# Antibody side chains at the surface of a GRAM domain-containing protein

The target is a GRAM domain-containing protein from Gammaproteobacteria.

Target sequence: MESQTIKSTVAAVQNGVARADGKLSLTVSDLSFVPYNTQLGLGPYSIPRGEITKVEKCLGKGGGIMPVTRDALRITLDGGKQFEFILANPEDWLALLTA

Starting antibody Fv, numbered sequentially along each chain: VH: QVQLVQSGAEVKKPGSSVKVSCKASGGTLYRSSVSWVRQAPGQGLEWMGWIIPIADFANYAQKFQGRVIITADESSNTAYMELNSLKSEDTAVYYCAKGRDIDSDIVNIGDYRRLLIWGQGTMVTVSS VL: DIVLTQTPLSLPVSLGDQASISCRSSQSIEDSAGRTFLHWYLQKPGQSPKLLIYKVSDRASGVPDRFSGSGSGTDFTLKISRVEAEDLGVYFCSQETVEGTVTFGAGTKLELK

Modelled complex:
Amino acid sequence: MESQTIKSTVAAVQNGVARADGKLSLTVSDLSFVPYNTQLGLGPYSIPRGEITKVEKCLGKGGGIMPVTRDALRITLDGGKQFEFILANPEDWLALLTA
Amino acid sequence: QVQLVQSGAEVKKPGSSVKVSCKASGGTLYRSSVSWVRQAPGQGLEWMGWIIPIADFANYAQKFQGRVIITADESSNTAYMELNSLKSEDTAVYYCAKGRDIDSDIVNIGDYRRLLIWGQGTMVTVSS
Amino acid sequence: DIVLTQTPLSLPVSLGDQASISCRSSQSIEDSAGRTFLHWYLQKPGQSPKLLIYKVSDRASGVPDRFSGSGSGTDFTLKISRVEAEDLGVYFCSQETVEGTVTFGAGTKLELK
């Protein structure tokens, strides 16, 4: 079952000090992240949209403690699991994910 | 606050097309969803599809796939629904409806859905 | 696809009566997070539909507390504790999937006896 892609973008996923660049893609049913470098241990991720409970802007950290960008989103799932993506135009993606 | 104003009534012949407009004021269509719903005289509501203008992505009910085109124009803050190959059973009032405006840095997804704010409706009559 | 069955299709009442309208789905419409996007709309004569109740039981802004929604699984109910003249019209239940597909019930006409 392959849904038509609504939008995709180059993004980075972050988890503490770890980060991986890849492609973030949205369909009607899923939000997917595919890392460019599979050896970094972050992703791929497939997030069912029906599990997402909250989307919020957050800070991108670039693998350190200090923020390096305001262009990031945090996706919270049912049960509290979170994913954070650094991406261009986070306000547009926030609207897109919650429309 | 947010209002949707639709274009005026239309009378069409079978086989032709109609394009209904839906202009928002007091808010924006660009960062929301816009749905189209029709209602034949004396009948219930029938969902036709939606667009997310920011992604230029439309999704259609199976019944209308191939006959309906939903678009949006950011500069005029207007959405459009075009229905092709009209038949007499397409005689109906056509409504646009929009979801919430996204104007905050945090959204809990369970609070708002599509079809929150409705336009006044546009009567389209298809007769030979 | 999901079918919503409303009963009754016509509900004659006297002002001040309690009214109860049923909406039954052909399958569970609860998402994986436990949310149920089952909504109720009122369409008064000559007007556009207006949202009354969303997510089964939450009243939309400006909706009087004489309107209440309840239900779970496949069975949902809208109740009006004391019908007023402005409550007359056609009530629709609807559901939406996470993918954005919308289905409506056939409607229940609330009308004076």

All structures here are modelled, and the effects on binding are predicted from them rather than measured.

## Candidate 1: VH Ile109 to Tyr

VH Ile109, in CDR-H3, packs against target Ile52, Thr53, Val55 and Thr98, and makes a backbone hydrogen bond with Thr53. With Tyr here, the binder is predicted to hold the target far less firmly. No reliable pose emerges, so there are no new contacts to inspect. The ring is probably too bulky for a site that fits a branched aliphatic side chain. The starting sequence remains the working design.

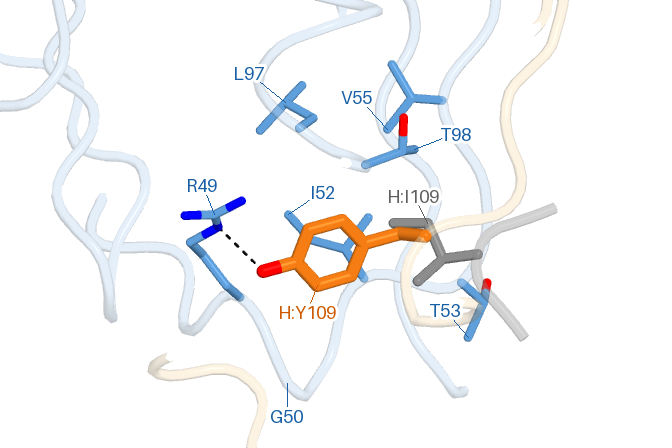
VH Ile109 to Tyr near target Ile52, Thr53, Val55 and Thr98, with the old side chain gray, the new one orange and target residues blue. Only one of the repeated predictions is pictured each time, with dashes for its possible hydrogen bonds; the description keeps to bonds found in a majority of the models.

## Candidate 2: VL Ser32 to Thr and VL Ala33 to Ser

In CDR-L1, Ser32 grazes target Gly50, Glu51 and Asp78, while Ala33 rests on Asp78. With both swaps in place, predicted engagement is about as good as the working design's. VL Thr32 makes no lasting contact, and VL Ser33 hydrogen-bonds to the target's Gly50 backbone. Small polar residues seem acceptable here, but neither swap is kept.

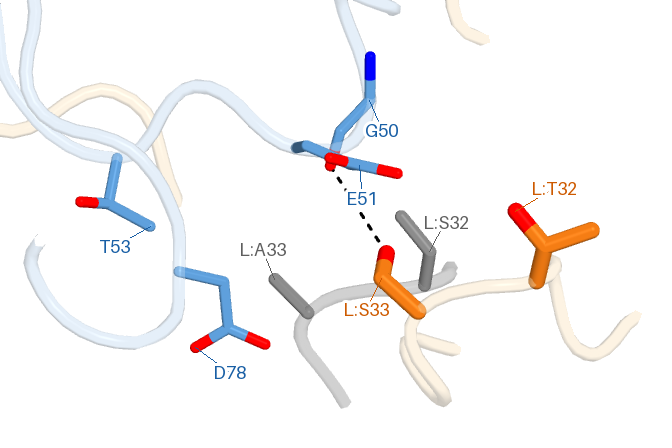
VL Ser32 to Thr and Ala33 to Ser beside target Gly50, Glu51 and Asp78.

## Candidate 3: VH Arg31 to Met

VH Arg31, in CDR-H1, forms a salt bridge with target Asp92 and packs on Ala95. The swap largely spares predicted affinity. Met keeps the Ala95 contact without the salt bridge, while VH Ile102 shifts from target Ala95 to Leu94 and VH Ile52 reaches target Ile6. The charge pair may be worth little, or the new packing may offset its loss. Arg stays.

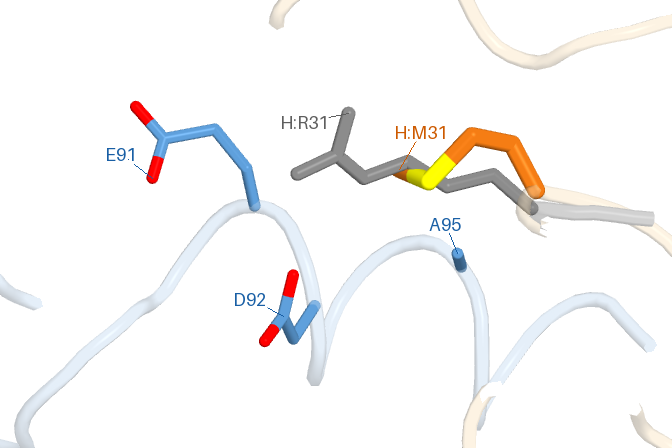
VH Arg31 to Met beside target Glu91, Asp92 and Ala95.

## Candidate 4: VL Ala33 to Lys

VL Ala33 sets its methyl group against target Asp78. With Lys, the modelled hold on the target is far weaker, and the complex has no dependable pose. A positive charge beside Asp looks attractive, but a site that accepts Ala and Ser may lack room for so long a side chain. The swap is dropped.

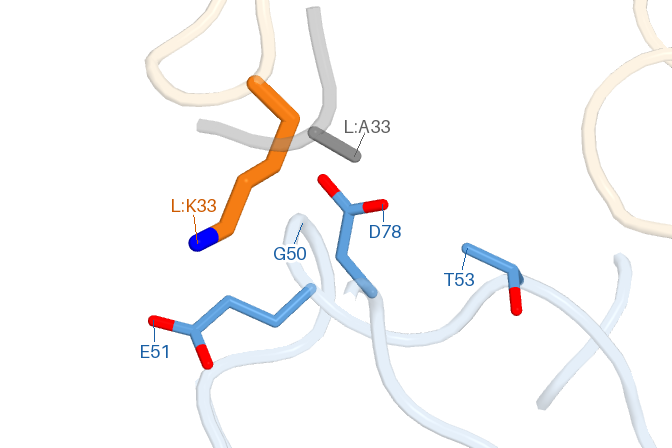
VL Ala33 to Lys near target Gly50, Glu51, Thr53 and Asp78.

## Candidate 5: VH Ile54 to Leu and VH Asn108 to Glu

Ile54, in CDR-H2, packs on target Asp92 and Leu96, while Asn108, in CDR-H3, only brushes target Thr53 and Lys54. With these swaps, the target is predicted to be engaged better than by the working design. VH Leu54 keeps both contacts and adds target Lys7, and VH Glu108 packs along target Lys54. Leu's different branching and Glu's reach and charge could each help, so neither gets sole credit. Both enter the working design.

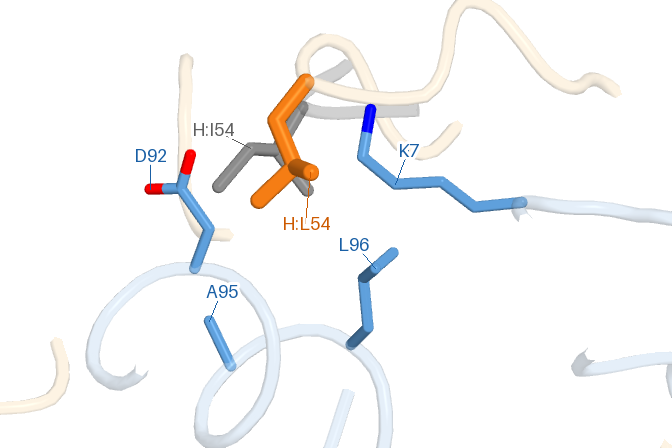
VH Ile54 to Leu among target Lys7, Asp92, Ala95 and Leu96.

## Candidate 6: VH Arg114 to Leu

VH Arg114, in CDR-H3, hydrogen-bonds to the backbone of target Ala99. The swap severely compromises predicted affinity. Leu makes no stable contact, and the pose shifts: VH Arg31 trades target Asp92 for Glu91 and leaves Ala95, while VH Leu54 also loses Asp92. Such distant changes suggest that Arg114 helps position the binder, beyond supplying a hydrogen bond. It is retained.

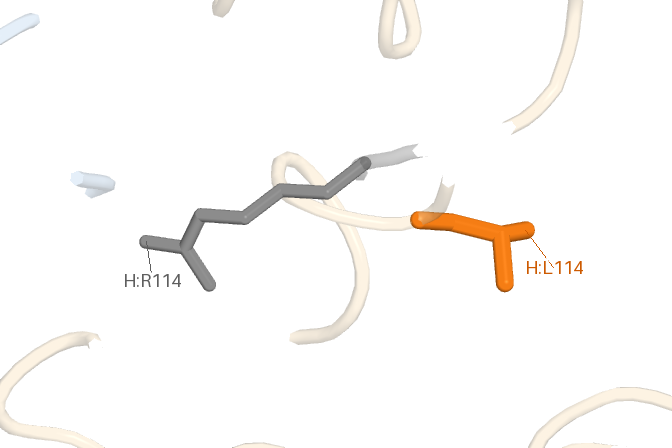
VH Arg114 to Leu, with the old binder laid onto the new pose and no target residue close enough to draw.

## Candidate 7: VL Ala33 to His and VL Glu99 to Met

VL Ala33 touches target Asp78, and VL Glu99, in CDR-L3, touches target Val28. With this pair, the binder is expected to grip much less firmly. His packs on and hydrogen-bonds to Asp78, and Met spreads over target Val28, Arg49 and Leu96. However, VL Ser32 and VH Arg114 lose their hydrogen bonds to the target backbone, and VH Phe57 leaves target Gln4. Crowding at VL position 33 would fit the Lys result, though Met could also be responsible. Neither is kept.

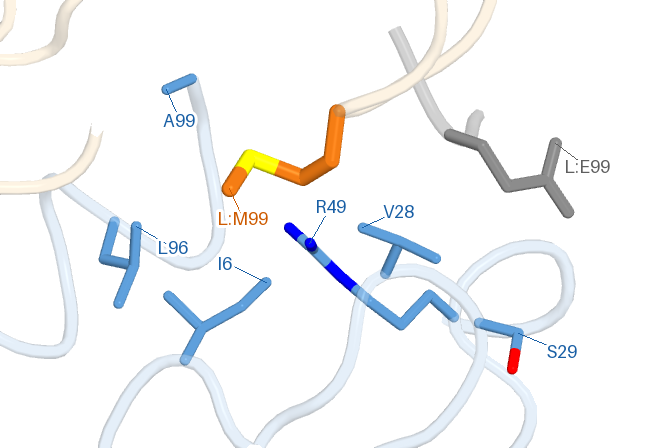
VL Glu99 to Met near target Val28, Arg49 and Leu96.

## Candidate 8: VH Gly99 to Arg

VH Gly99, at the base of CDR-H3, has no regular contact with the target. With Arg in place, modelled engagement improves on the working design. Arg hydrogen-bonds to the target's Thr98 backbone, and VH Trp50, Ile102 and Ile109 gain packing on target Val28, Thr98 and Val55, respectively. VH Arg114 loses its bond to target Ala99, so that bond is evidently dispensable. The long side chain may fill space and help seat the loop. Arg99 joins the working design.

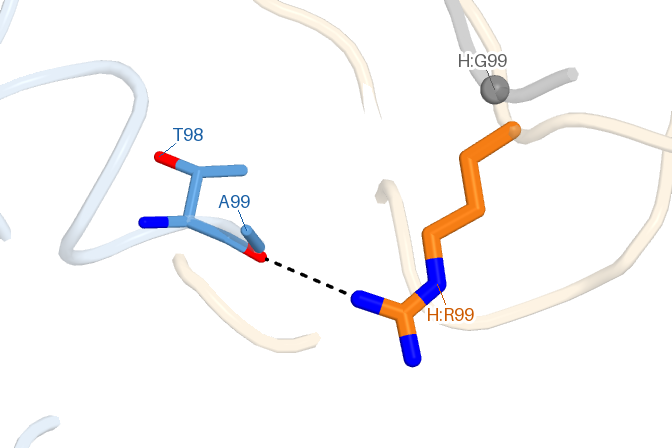
VH Gly99 to Arg beside target Thr98 and Ala99.

## Candidate 9: VL Asp58 to Asn and VL Thr97 to Ser

Neither Asp58, in CDR-L2, nor Thr97, in CDR-L3, consistently touches the target. The swaps leave predicted affinity about where it was. Both new residues also stay clear, as might be expected of conservative changes outside the interface. The working design is unchanged.

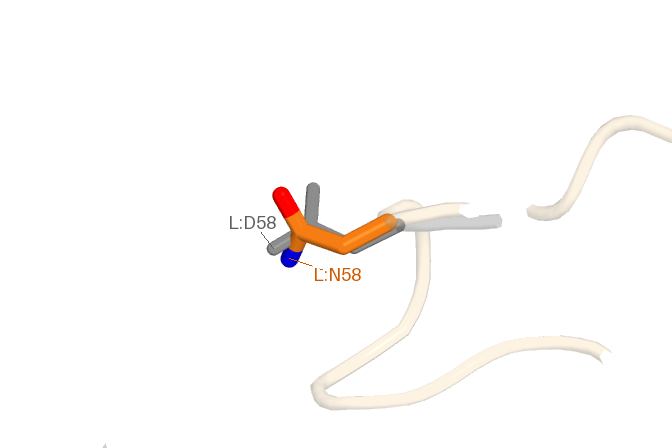
VL Asp58 to Asn, with no target residue close enough to draw.

## Candidate 10: VH Ile106 to Glu and VL Glu99 to Gln

VH Ile106 lies across target Lys54 and Glu56, and VL Glu99 packs on target Val28. With both swapped, the computed hold is about as firm as before. VH Glu106 forms a salt bridge with Lys54 but sits near the like charge of Glu56, so attraction and repulsion may cancel. VL Gln99 keeps Val28, adds target Arg49 and hydrogen-bonds to the target's Ala99 backbone, while some packing elsewhere disappears. Neither swap goes forward.

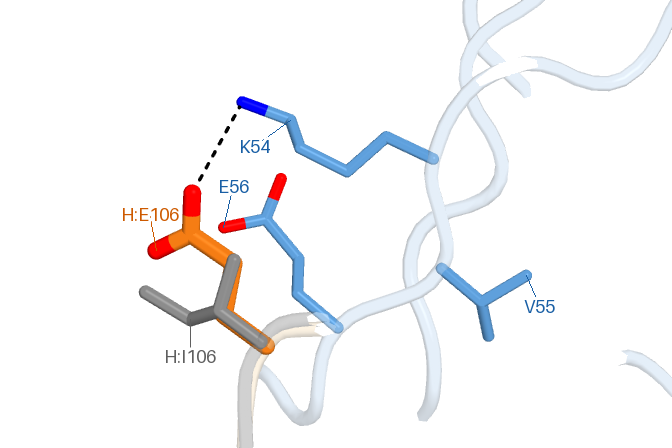
VH Ile106 to Glu beside target Lys54, Val55 and Glu56.

## Candidate 11: VH Ala55 to Gln and VH Ile109 to Asn

VH Ala55 touches target Ile6, while VH Ile109 packs on target Ile52, Thr53 and Val55. With these swaps in place, predicted engagement falls below the working design's. Gln hydrogen-bonds to the Ile6 backbone and packs on target Ile6, Lys7 and Leu96. Asn retains the backbone bond with Thr53 but loses all of Ile's packing. That loss is the likelier cause, although the swaps are not tested separately. Both are discarded.

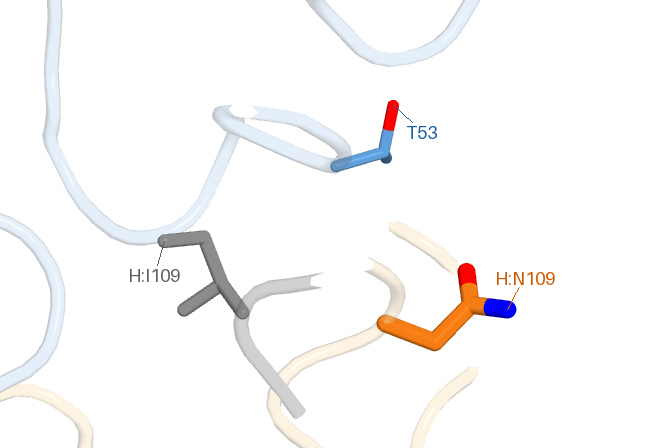
VH Ile109 to Asn beside target Thr53, with the old binder laid onto the new pose.

## Candidate 12: VH Phe57 to Trp and VH Val107 to Ala

VH Phe57 covers target Gln4, Thr5, Ile6 and Val28. VH Val107 packs on target Leu94 and Thr98 and makes a backbone hydrogen bond with Val55. The pair compromises predicted affinity. Trp exchanges Gln4 and Thr5 for target Leu96, Ala keeps only the backbone bond, and VH Arg113 moves near the like-charged target Arg49. Ala probably leaves a hydrophobic gap, though the larger ring may contribute too. The working design keeps Phe and Val.

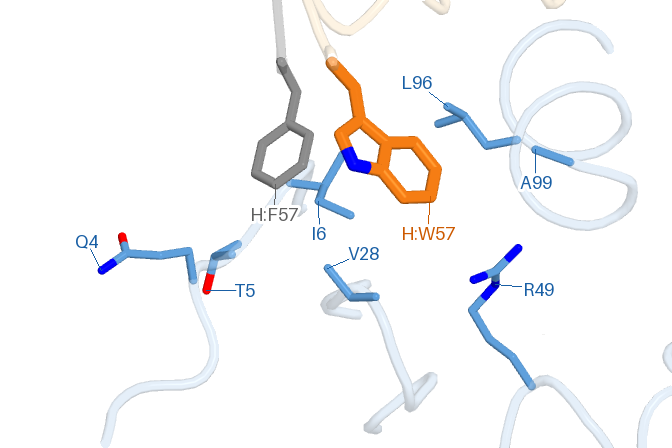
VH Phe57 to Trp near target Gln4, Thr5, Ile6, Val28 and Leu96.

## Candidate 13: VH Trp50 to Met and VL Val102 to Ile

VH Trp50, in CDR-H2, packs on target Val28, while VL Val102, in CDR-L3, makes no sustained target contact. With both swaps, the binder is predicted to hold the target more firmly. Neither new residue steadily touches it. VH Ser33 gains target Ala99, but other contacts disappear, including the bond from VH Arg99 to target Thr98. The contacts do not explain the gain, which might reflect repacking within the antibody. Both swaps enter the working design.

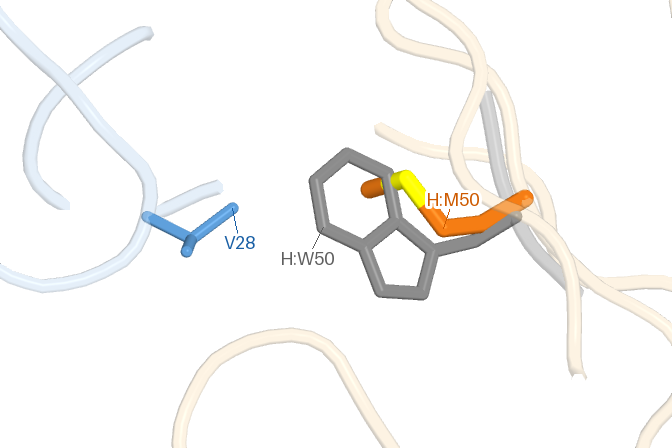
VH Trp50 to Met near target Val28.

## Candidate 14: VH Arg99 to Thr

VH Arg99 now only skims target Thr98 and Ala99. With Thr in place, the target is engaged less well in the model. Thr has no lasting contact, and VH Ser33, Ile52 and Ile102 lose target Ala99, Ile6 and Thr98, despite some gains elsewhere. Since Arg outperforms both Gly and Thr, its length or charge may support the neighboring contacts. Arg stays.

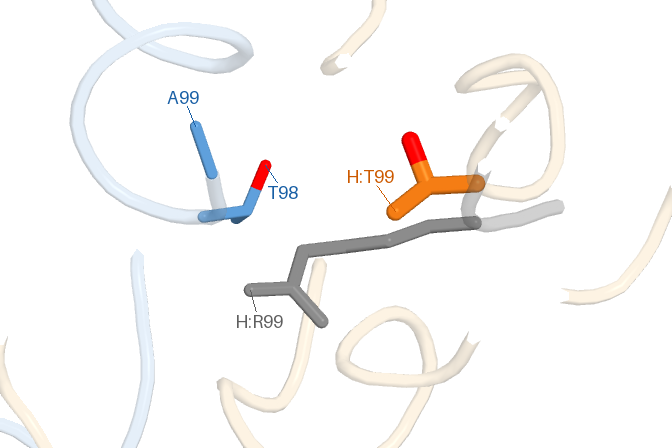
VH Arg99 to Thr beside target Thr98 and Ala99.

## Candidate 15: VH Glu108 to Val and VL Ala33 to Asn

VH Glu108 packs on target Lys54, and VL Ala33 on target Asp78. Together the swaps lower predicted affinity. Val hardly reaches target Thr53 or Lys54. Asn still touches Asp78, but nearby VL Arg35 loses its packing on Thr53. Removing an acid beside Lys54 and enlarging VL position 33 are both plausible causes. Neither swap is kept.

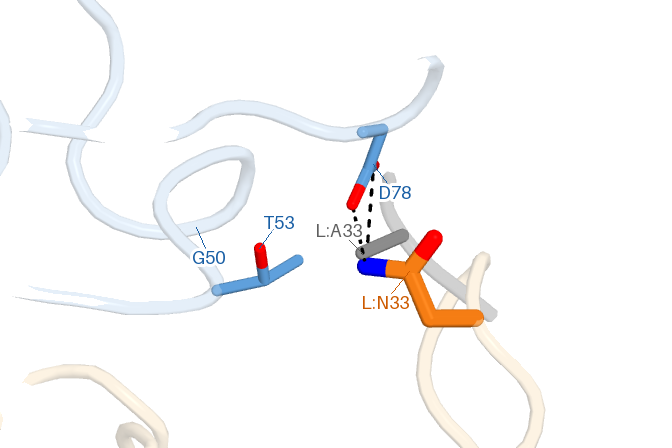
VL Ala33 to Asn near target Gly50, Thr53 and Asp78.

## Candidate 16: VH Glu108 to Asp

VH Glu108 again starts against target Lys54. With Asp, the predicted grip is about equally firm. The shorter side chain leaves Lys54 and only grazes target Thr53, and VL Glu99 loses target Val28. Direct packing on Lys54 therefore seems optional, and the shared negative charge may matter more. The working design keeps Glu.

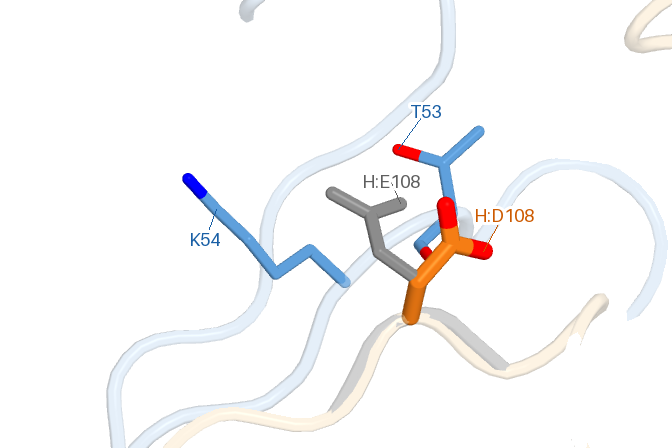
VH Glu108 to Asp beside target Thr53 and Lys54.

## Candidate 17: VH Leu54 to Gly and VL Glu99 to Gly

VH Leu54 packs on target Lys7, Asp92 and Leu96, and VL Glu99 on target Val28 and Ser29. With both glycines in place, predicted engagement is far worse than the working design's. Each makes only glancing contact, and VH Ile52 and Ala55 slide from target Ile6 to Leu96. Lost packing and more flexible loops probably both cost something, though the blame cannot be divided between the swaps. Both are dropped.

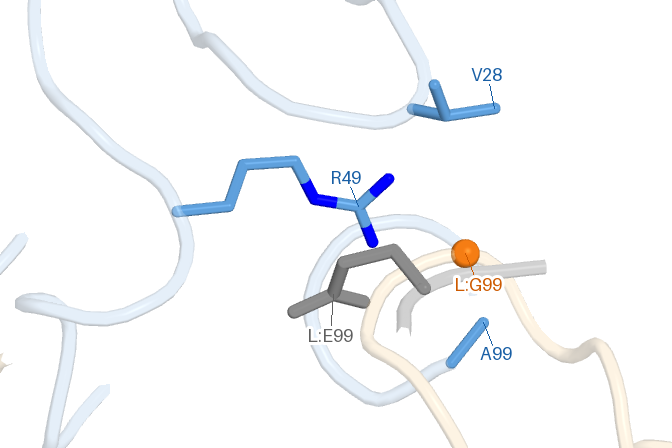
VL Glu99 to Gly near target Val28, Arg49 and Ala99, with the old binder laid onto the new pose.

## The final design

The best design is candidate 13, which carries VH Trp50 to Met, Ile54 to Leu, Gly99 to Arg and Asn108 to Glu, plus VL Val102 to Ile. It is predicted to bind far better than the start, with a confidently modelled interface.

Final sequence: VH: QVQLVQSGAEVKKPGSSVKVSCKASGGTLYRSSVSWVRQAPGQGLEWMGMIIPLADFANYAQKFQGRVIITADESSNTAYMELNSLKSEDTAVYYCAKRRDIDSDIVEIGDYRRLLIWGQGTMVTVSS VL: DIVLTQTPLSLPVSLGDQASISCRSSQSIEDSAGRTFLHWYLQKPGQSPKLLIYKVSDRASGVPDRFSGSGSGTDFTLKISRVEAEDLGVYFCSQETVEGTITFGAGTKLELK

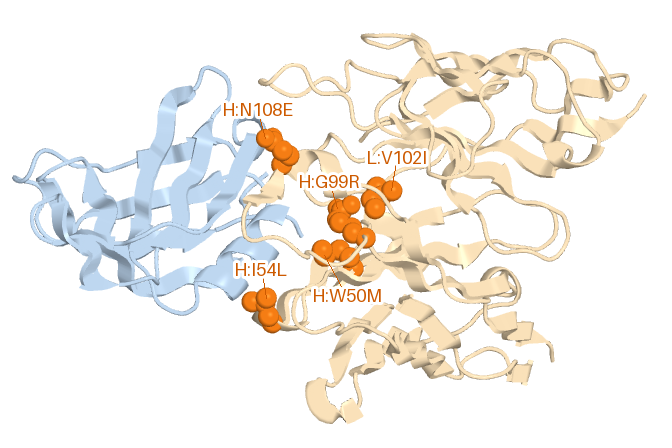
The whole final complex, with the target pale blue, the binder pale orange and side chains that differ from the start as orange spheres.

## What this target wants from a binder

The predictions favor a CDR-H3 that pairs with the target's strand, with VH Asp105, Val107 and Ile109 making backbone hydrogen bonds to target Lys57, Val55 and Thr53. Branched hydrophobic side chains suit VH 107 and 109, and VH Ile102 joins Val107 against the target helix at Leu94 and Thr98. Acids fit near the strand's lysines: VH Asp105 by Lys57, and Glu or Asp at VH 108 by Lys54. Arg is preferred at VH 99 and 114, even with little direct contact.

In CDR-H2, the models favor Leu at VH 54 against target Leu96, Phe at VH 57 over target Ile6 and Val28, and Met at VH 50 when paired with VL Ile102. On the light chain, Ala or Ser suits position 33 beside target Asp78, Arg35 bonds to the target backbone at Gly50 and Ile52, and Glu or Gln fits position 99.

The predictions argue most directly against Tyr at VH 109, Lys at VL 33, Leu at VH 114 and Thr at VH 99. Paired swaps also caution against His or Asn at VL 33 and against stripping the packing from VH 54, 107 or 109 or VL 99. Adding a salt bridge or hydrogen bond is no guarantee of a predicted gain on this target, and preserving the close nonpolar fit appears to matter more.